Target, ribosome hibernation promoting factor from Bdellovibrionota: MTLNISFKHLDPTDAIKNYTSEKSEKLRKYFNGKTAISWNFTVEKANHIAHCHLIGNNMNYFGEATTTDLYASIDLAIDKIETQLRKHKEKIKNHHKQAKETNEEESS

Starting design, a 78-residue minibinder: GEEAKQEILRLYERMMELNNIWQEKGPAFERSNSPEKRAFDREWLQNSLRMSALLFGQSNEEREEIQEGIEEIRERNQ

Every structure and every effect on binding described here was predicted by computation, and none was measured.

The first variant changed binder Arg74 to Glu in helix 4. The arginine had rested against target Asn58 and hydrogen-bonded to its backbone. Carrying this mutation, the binder was predicted to attach about as firmly as before, so the starting design remained the baseline. Glu74 only grazed target Asn58 and Met59, and binder Met16 lost its contact with Asn58. The arginine's hydrogen bond therefore seemed to contribute little.

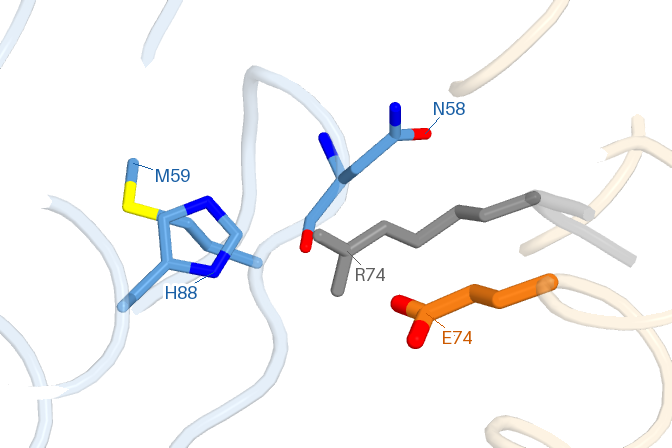
Binder Arg74 to Glu beside target Asn58, Met59 and His88, with the old side chain gray, the new one orange and target residues blue. Throughout, dashed lines are the polar contacts of just the one model drawn; the description keeps to bonds found in a majority of the models.

Next came binder Glu71 to Gln, at a helix 4 position with no lasting contact with the target. With this mutation, the modelled hold on the target was essentially unchanged, and the baseline stood. Gln71 found no partner either, and binder Met16 again parted from target Asn58. The charge probably lay too far from the target to matter.

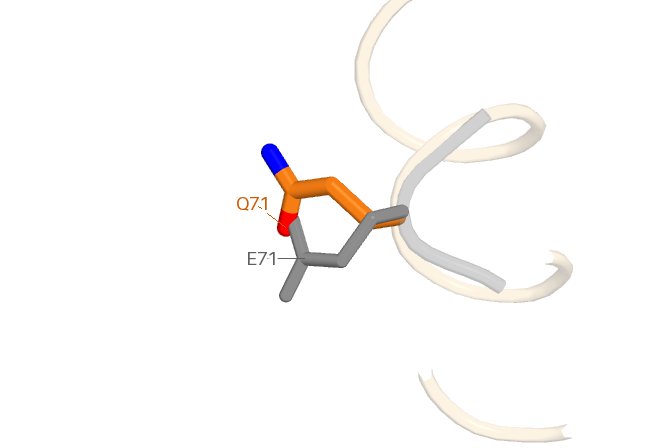
Binder Glu71 to Gln, with the old binder laid onto the new pose and no target residue near enough to draw.

In helix 3, binder Ser48 to Phe replaced a small side chain that had only brushed target Ala36 and Ser38. The computed verdict was strongly stabilizing for binding, and the variant became the baseline. Phe48 lay across target Ala36, Ile37, Ser38, His53 and Ile55, all in strands. The ring probably filled space the serine had left empty, burying enough surface to outweigh the loss of a hydrogen bond between binder Ser52 and target Ser38.

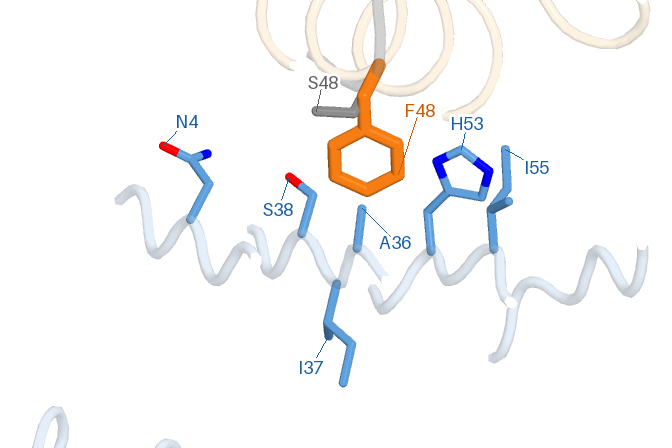
Binder Ser48 to Phe among target Ala36, Ile37, Ser38, His53 and Ile55.

Binder Arg74 to Tyr was made on this baseline, where the arginine leaned on target Met59. The predicted effect on binding was an improvement, and Tyr74 was carried forward with Phe48. The tyrosine touched both Asn58 and Met59 of the target. A flat, rigid ring may have covered this junction of loop and strand better than a flexible, charged chain.

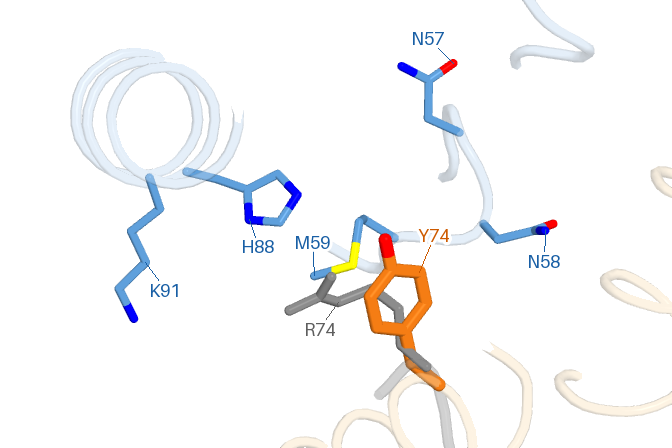
Binder Arg74 to Tyr near target Asn57, Asn58, Met59, His88 and Lys91.

Binder Tyr74 to Leu exchanged the ring lying against target Asn58 and Met59 for a branched aliphatic group. The prediction read as a probable loss in affinity, so Tyr74 stayed. Leucine reached the same two residues. Elsewhere, binder Asp41 gained a salt bridge to target Lys34, binder Trp44 lost its hydrogen bond to target Thr2, and binder Phe56 left target Trp39. Hydrophobic contact alone was apparently no substitute for the size and shape of tyrosine.

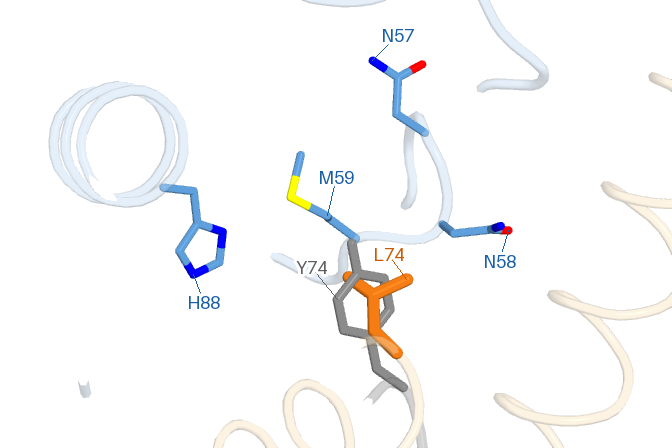
Binder Tyr74 to Leu near target Asn57, Asn58, Met59 and His88.

One turn earlier in helix 4, binder Ile70 to Asn altered a residue that sat against target Asn60. Carrying asparagine, the binder was expected to attach far less firmly, and the mutation was dropped. Asn70 touched target Met59 instead. Although contacts appeared elsewhere, binder Met51 came away from target His53 and Ile55, and binder Asn19 from target Asn58. The isoleucine may have helped to seat the binder's helices on the target, beyond making its own contact.

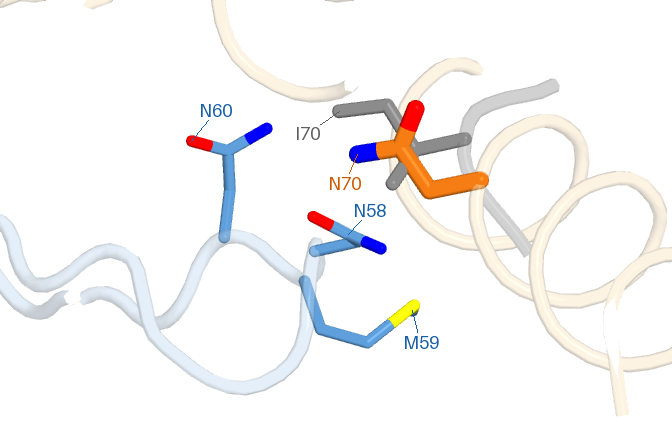
Binder Ile70 to Asn by target Asn58, Met59 and Asn60, with the old binder laid onto the new pose.

Binder Ile70 to Ser put a smaller side chain at the same contact with target Asn60. With serine, the predicted hold loosened greatly, and the baseline kept Ile70. Ser70 hardly reached target Asn60, and binder Gln67 lost its hydrogen bond to that residue. New contacts from binder Tyr12, Trp44 and Phe56 did not compensate. Together, the two polar replacements suggested that position 70 needed nonpolar bulk, even though its target partner was polar.

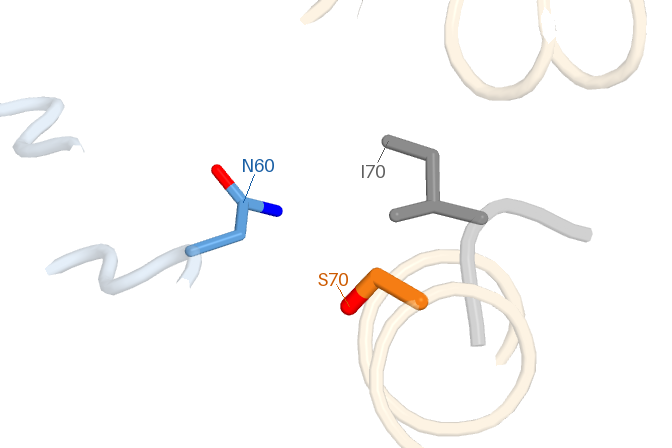
Binder Ile70 to Ser opposite target Asn60.

Binder Phe48 to Asn placed a small amide where the ring had spanned target Ala36, Ile37, Ser38, His53 and Ile55. The mutation was computed to be strongly destabilizing for binding and was not kept. Asn48 touched target Ala36 and hydrogen-bonded to Ser38, and binder Ser52 regained its own bond to Ser38, but position 48 no longer reached the rest of the patch. As with the original serine, polar bonding here seemed a poor trade for broad coverage of the strands.

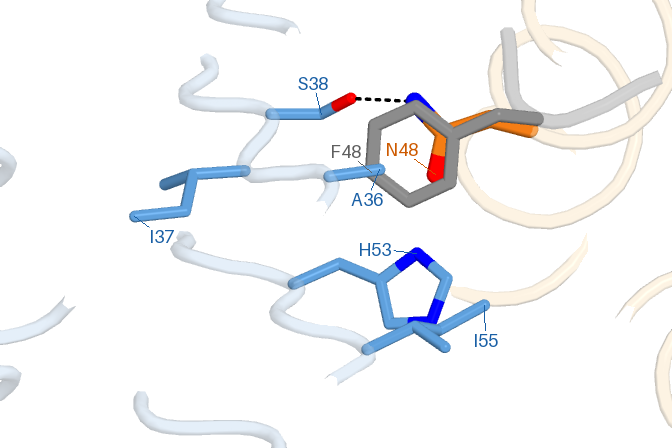
Binder Phe48 to Asn among target Ala36, Ile37, Ser38, His53 and Ile55.

Binder Tyr74 to Gln returned to the ring beside target Asn58 and Met59. Judged against the baseline, its effect was a reduction in predicted binding, so tyrosine remained. Gln74 hydrogen-bonded to the backbone of target Asn58 but gave up the packing against both residues. This fitted the idea that the aromatic surface was worth more than a bond to that backbone.

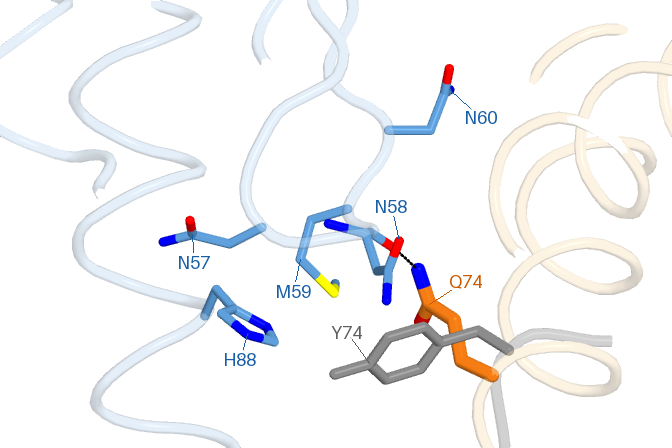
Binder Tyr74 to Gln near target Asn57, Asn58, Met59, Asn60 and His88.

Binder Arg63 to Tyr changed a helix 4 residue that lay along target Phe62. The modelling pointed to a large loss in affinity, and Arg63 was retained. Tyr63 still met target Phe62, while binder Trp44 lost its hydrogen bond to target Thr2 and other contacts formed elsewhere. These shifts did not clearly explain the size of the loss, though a positive charge may have suited the nearby target Glu64 better than a neutral ring.

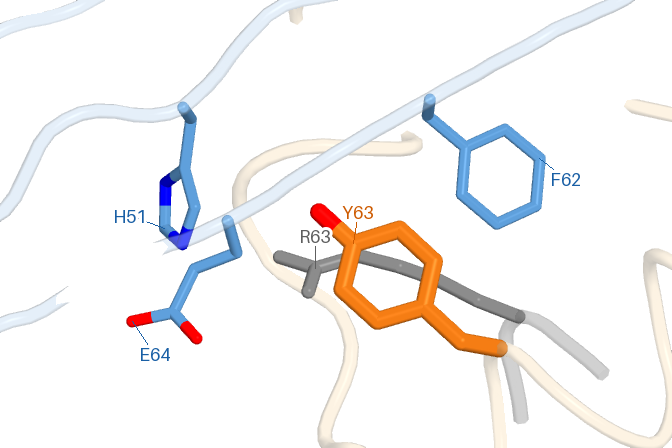
Binder Arg63 to Tyr beside target His51, Phe62 and Glu64.

In helix 1, binder Tyr12 to Arg replaced a residue that both pressed against target Asn58 and hydrogen-bonded to its backbone. Carrying arginine there, the binder was predicted to attach much less firmly, and the baseline was left alone. Arg12 preserved the hydrogen bond but not the packing. The ring's fit against the loop was thus probably the valuable part, although a cost from the added charge could not be excluded.

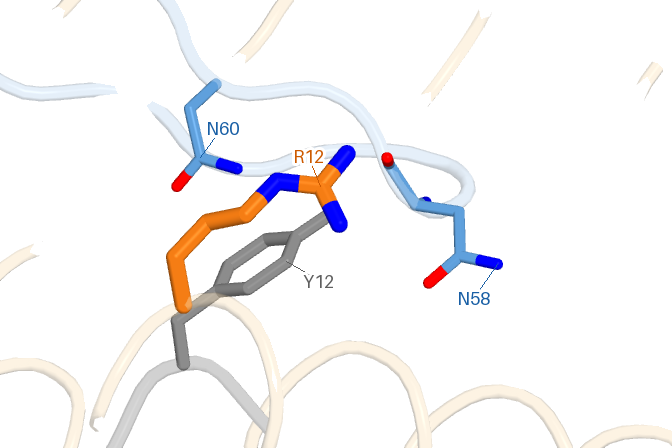
Binder Tyr12 to Arg beside target Asn58 and Asn60.

Binder Met51 to Asp introduced an acid into helix 3, where methionine had touched target His53 and Ile55. With this mutation, the computed hold loosened sharply, so Met51 stayed. Asp51 kept the contact with target His53 but fell short of Ile55. The likely costs were a lost hydrophobic contact and the partial burial of a carboxylate, which is hard to strip of water.

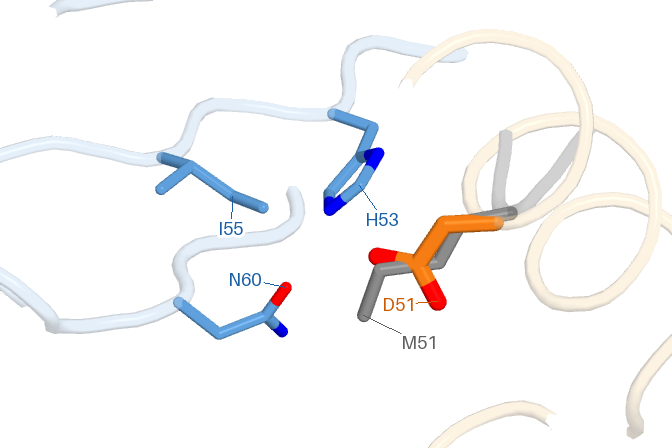
Binder Met51 to Asp facing target His53, Ile55 and Asn60.

The next variant combined binder Trp22 to Glu in helix 1 with Leu45 to Arg in helix 3. The tryptophan had lain against target Gly33 and Lys34, and the leucine had skimmed target Thr2. The predicted verdict on the pair was stabilizing for binding, and both entered the baseline. Glu22 formed a salt bridge with target Lys34, and Arg45 settled against Thr2. Binder Tyr12 and Trp44 gained contact with target Ile55, while binder Tyr12 and Asn19 stopped packing against target Asn58. Binder Asn19 also moved its hydrogen bond from the backbone of target Lys34 to the side chain. Charge pairing was a plausible cause, but this variant alone could not divide the credit.

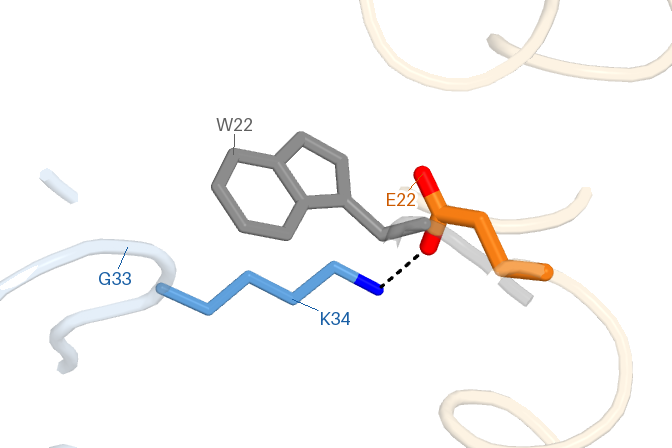
Binder Trp22 to Glu beside target Gly33 and Lys34.

Another pair joined binder Leu55 to Val in helix 3 with Tyr74 to Lys in helix 4. The leucine had contacted target His53 and Phe62, and the tyrosine target Asn58 and Met59. Their modelled effect on binding was a large reduction, and neither was adopted. Val55 reached only Phe62, while Lys74 touched Asn58 and bonded to its backbone but missed Met59. Binder Asn19 lost its hydrogen bonds to target Lys34 and Asn58, and binder Phe56 separated from target Phe62. Each mutation removed some packing, so either or both could have been responsible.

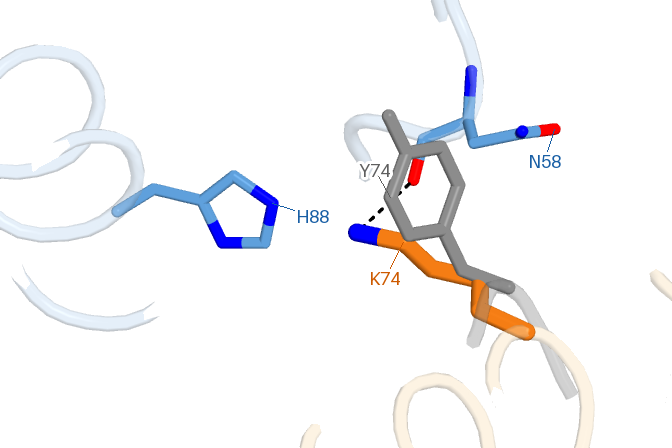
Binder Tyr74 to Lys near target Asn58 and His88, with the old binder laid onto the new pose.

Binder Arg45 to Leu restored the original residue at the contact with target Thr2, leaving Glu22 in place. The prediction suggested no real difference in affinity, and the baseline kept Arg45. Leu45 also rested on target Thr2, and binder Glu71 picked up a contact with target Met59. Since the arginine appeared dispensable, the earlier paired gain most likely came from Trp22 to Glu.

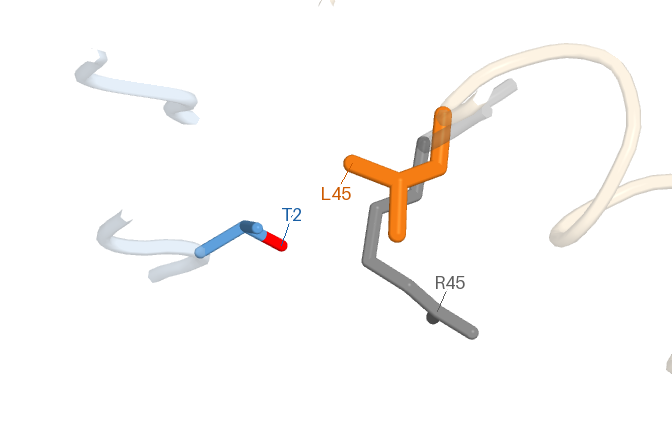
Binder Arg45 to Leu next to target Thr2.

Binder Ser52 to Gln lengthened a helix 3 residue that had nestled against target His53 and hydrogen-bonded to it. Carrying glutamine, the binder was expected to attach far less firmly, and Ser52 was retained. Gln52 touched target Ser38 and His53, but its hydrogen bond went to Asn40. Binder Phe56 lost contact with target Ser38 and Trp39, as did binder Tyr12 with target Ile55. The longer chain probably crowded the neighbouring phenylalanine, besides giving up the bond to the histidine.

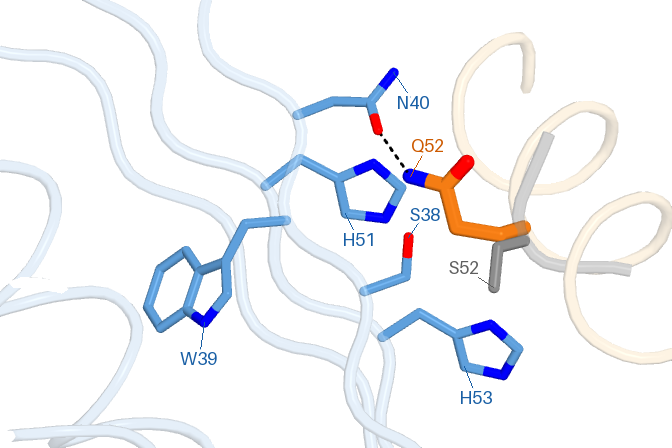
Binder Ser52 to Gln among target Ser38, Trp39, Asn40, His51 and His53.

Binder Asn60 to His changed a helix 4 residue that made only glancing contact with target Glu64. With histidine, the predicted hold was about the same, and the baseline did not change. His60 was similarly marginal, and binder Arg63 lost a hydrogen bond to target His51. Neither that bond nor the choice between these two side chains seemed to matter much.

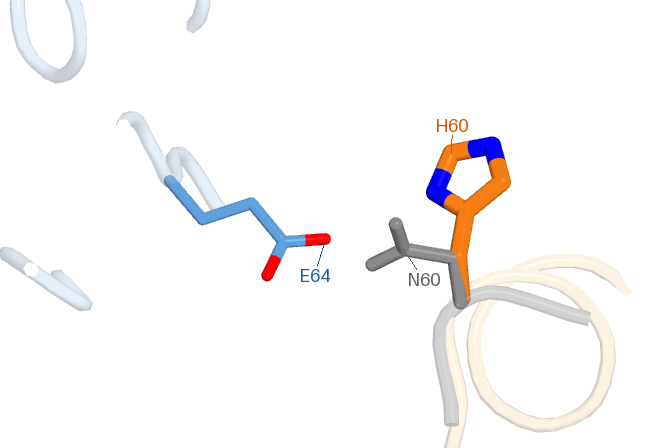
Binder Asn60 to His near target Glu64.

The best design overall carried Trp22 to Glu, Leu45 to Arg, Ser48 to Phe and Arg74 to Tyr. It was predicted to bind far better than the starting design, and its interface was modelled with confidence.

Final sequence: GEEAKQEILRLYERMMELNNIEQEKGPAFERSNSPEKRAFDREWRQNFLRMSALLFGQSNEEREEIQEGIEEIYERNQ

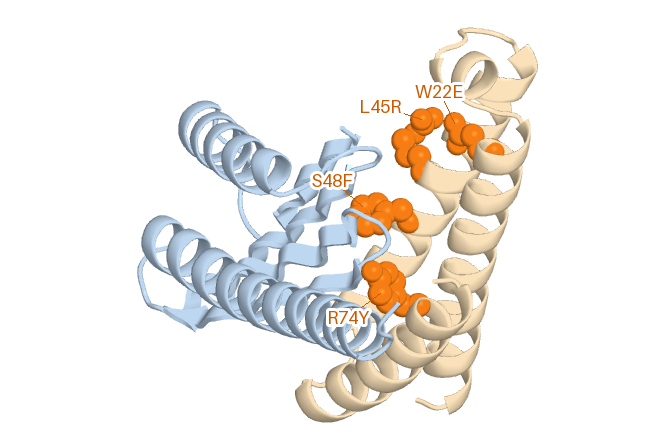
The whole final complex, with the target pale blue, the binder pale orange and the side chains that differ from the start as orange spheres.

The predictions favored a binder that covered the target's strands, especially around His53 and Ile55, with large nonpolar side chains from helix 3. Binder Phe48 gave the largest gain, and Met51 was much preferred to an acid. Binder Trp44, Leu55 and Phe56 extended that surface, though none was mutated alone. In their midst, position 52 did better as a small serine bonded to target His53 than as a longer glutamine.

Along target Asn58 to Asn60, the predictions favored tyrosines at binder positions 12 and 74 and a nonpolar isoleucine at 70. Charged residues appeared useful opposite a complementary charge, with binder Glu22 facing target Lys34 and binder Arg63 facing target Glu64. Binder positions 45, 60 and 71 tolerated the replacements tried. The main thing to avoid was trading well-fitted rings or hydrophobic side chains at binder positions 12, 48, 51, 70 and 74 for polar ones, which lowered predicted binding even when the new residue made a hydrogen bond.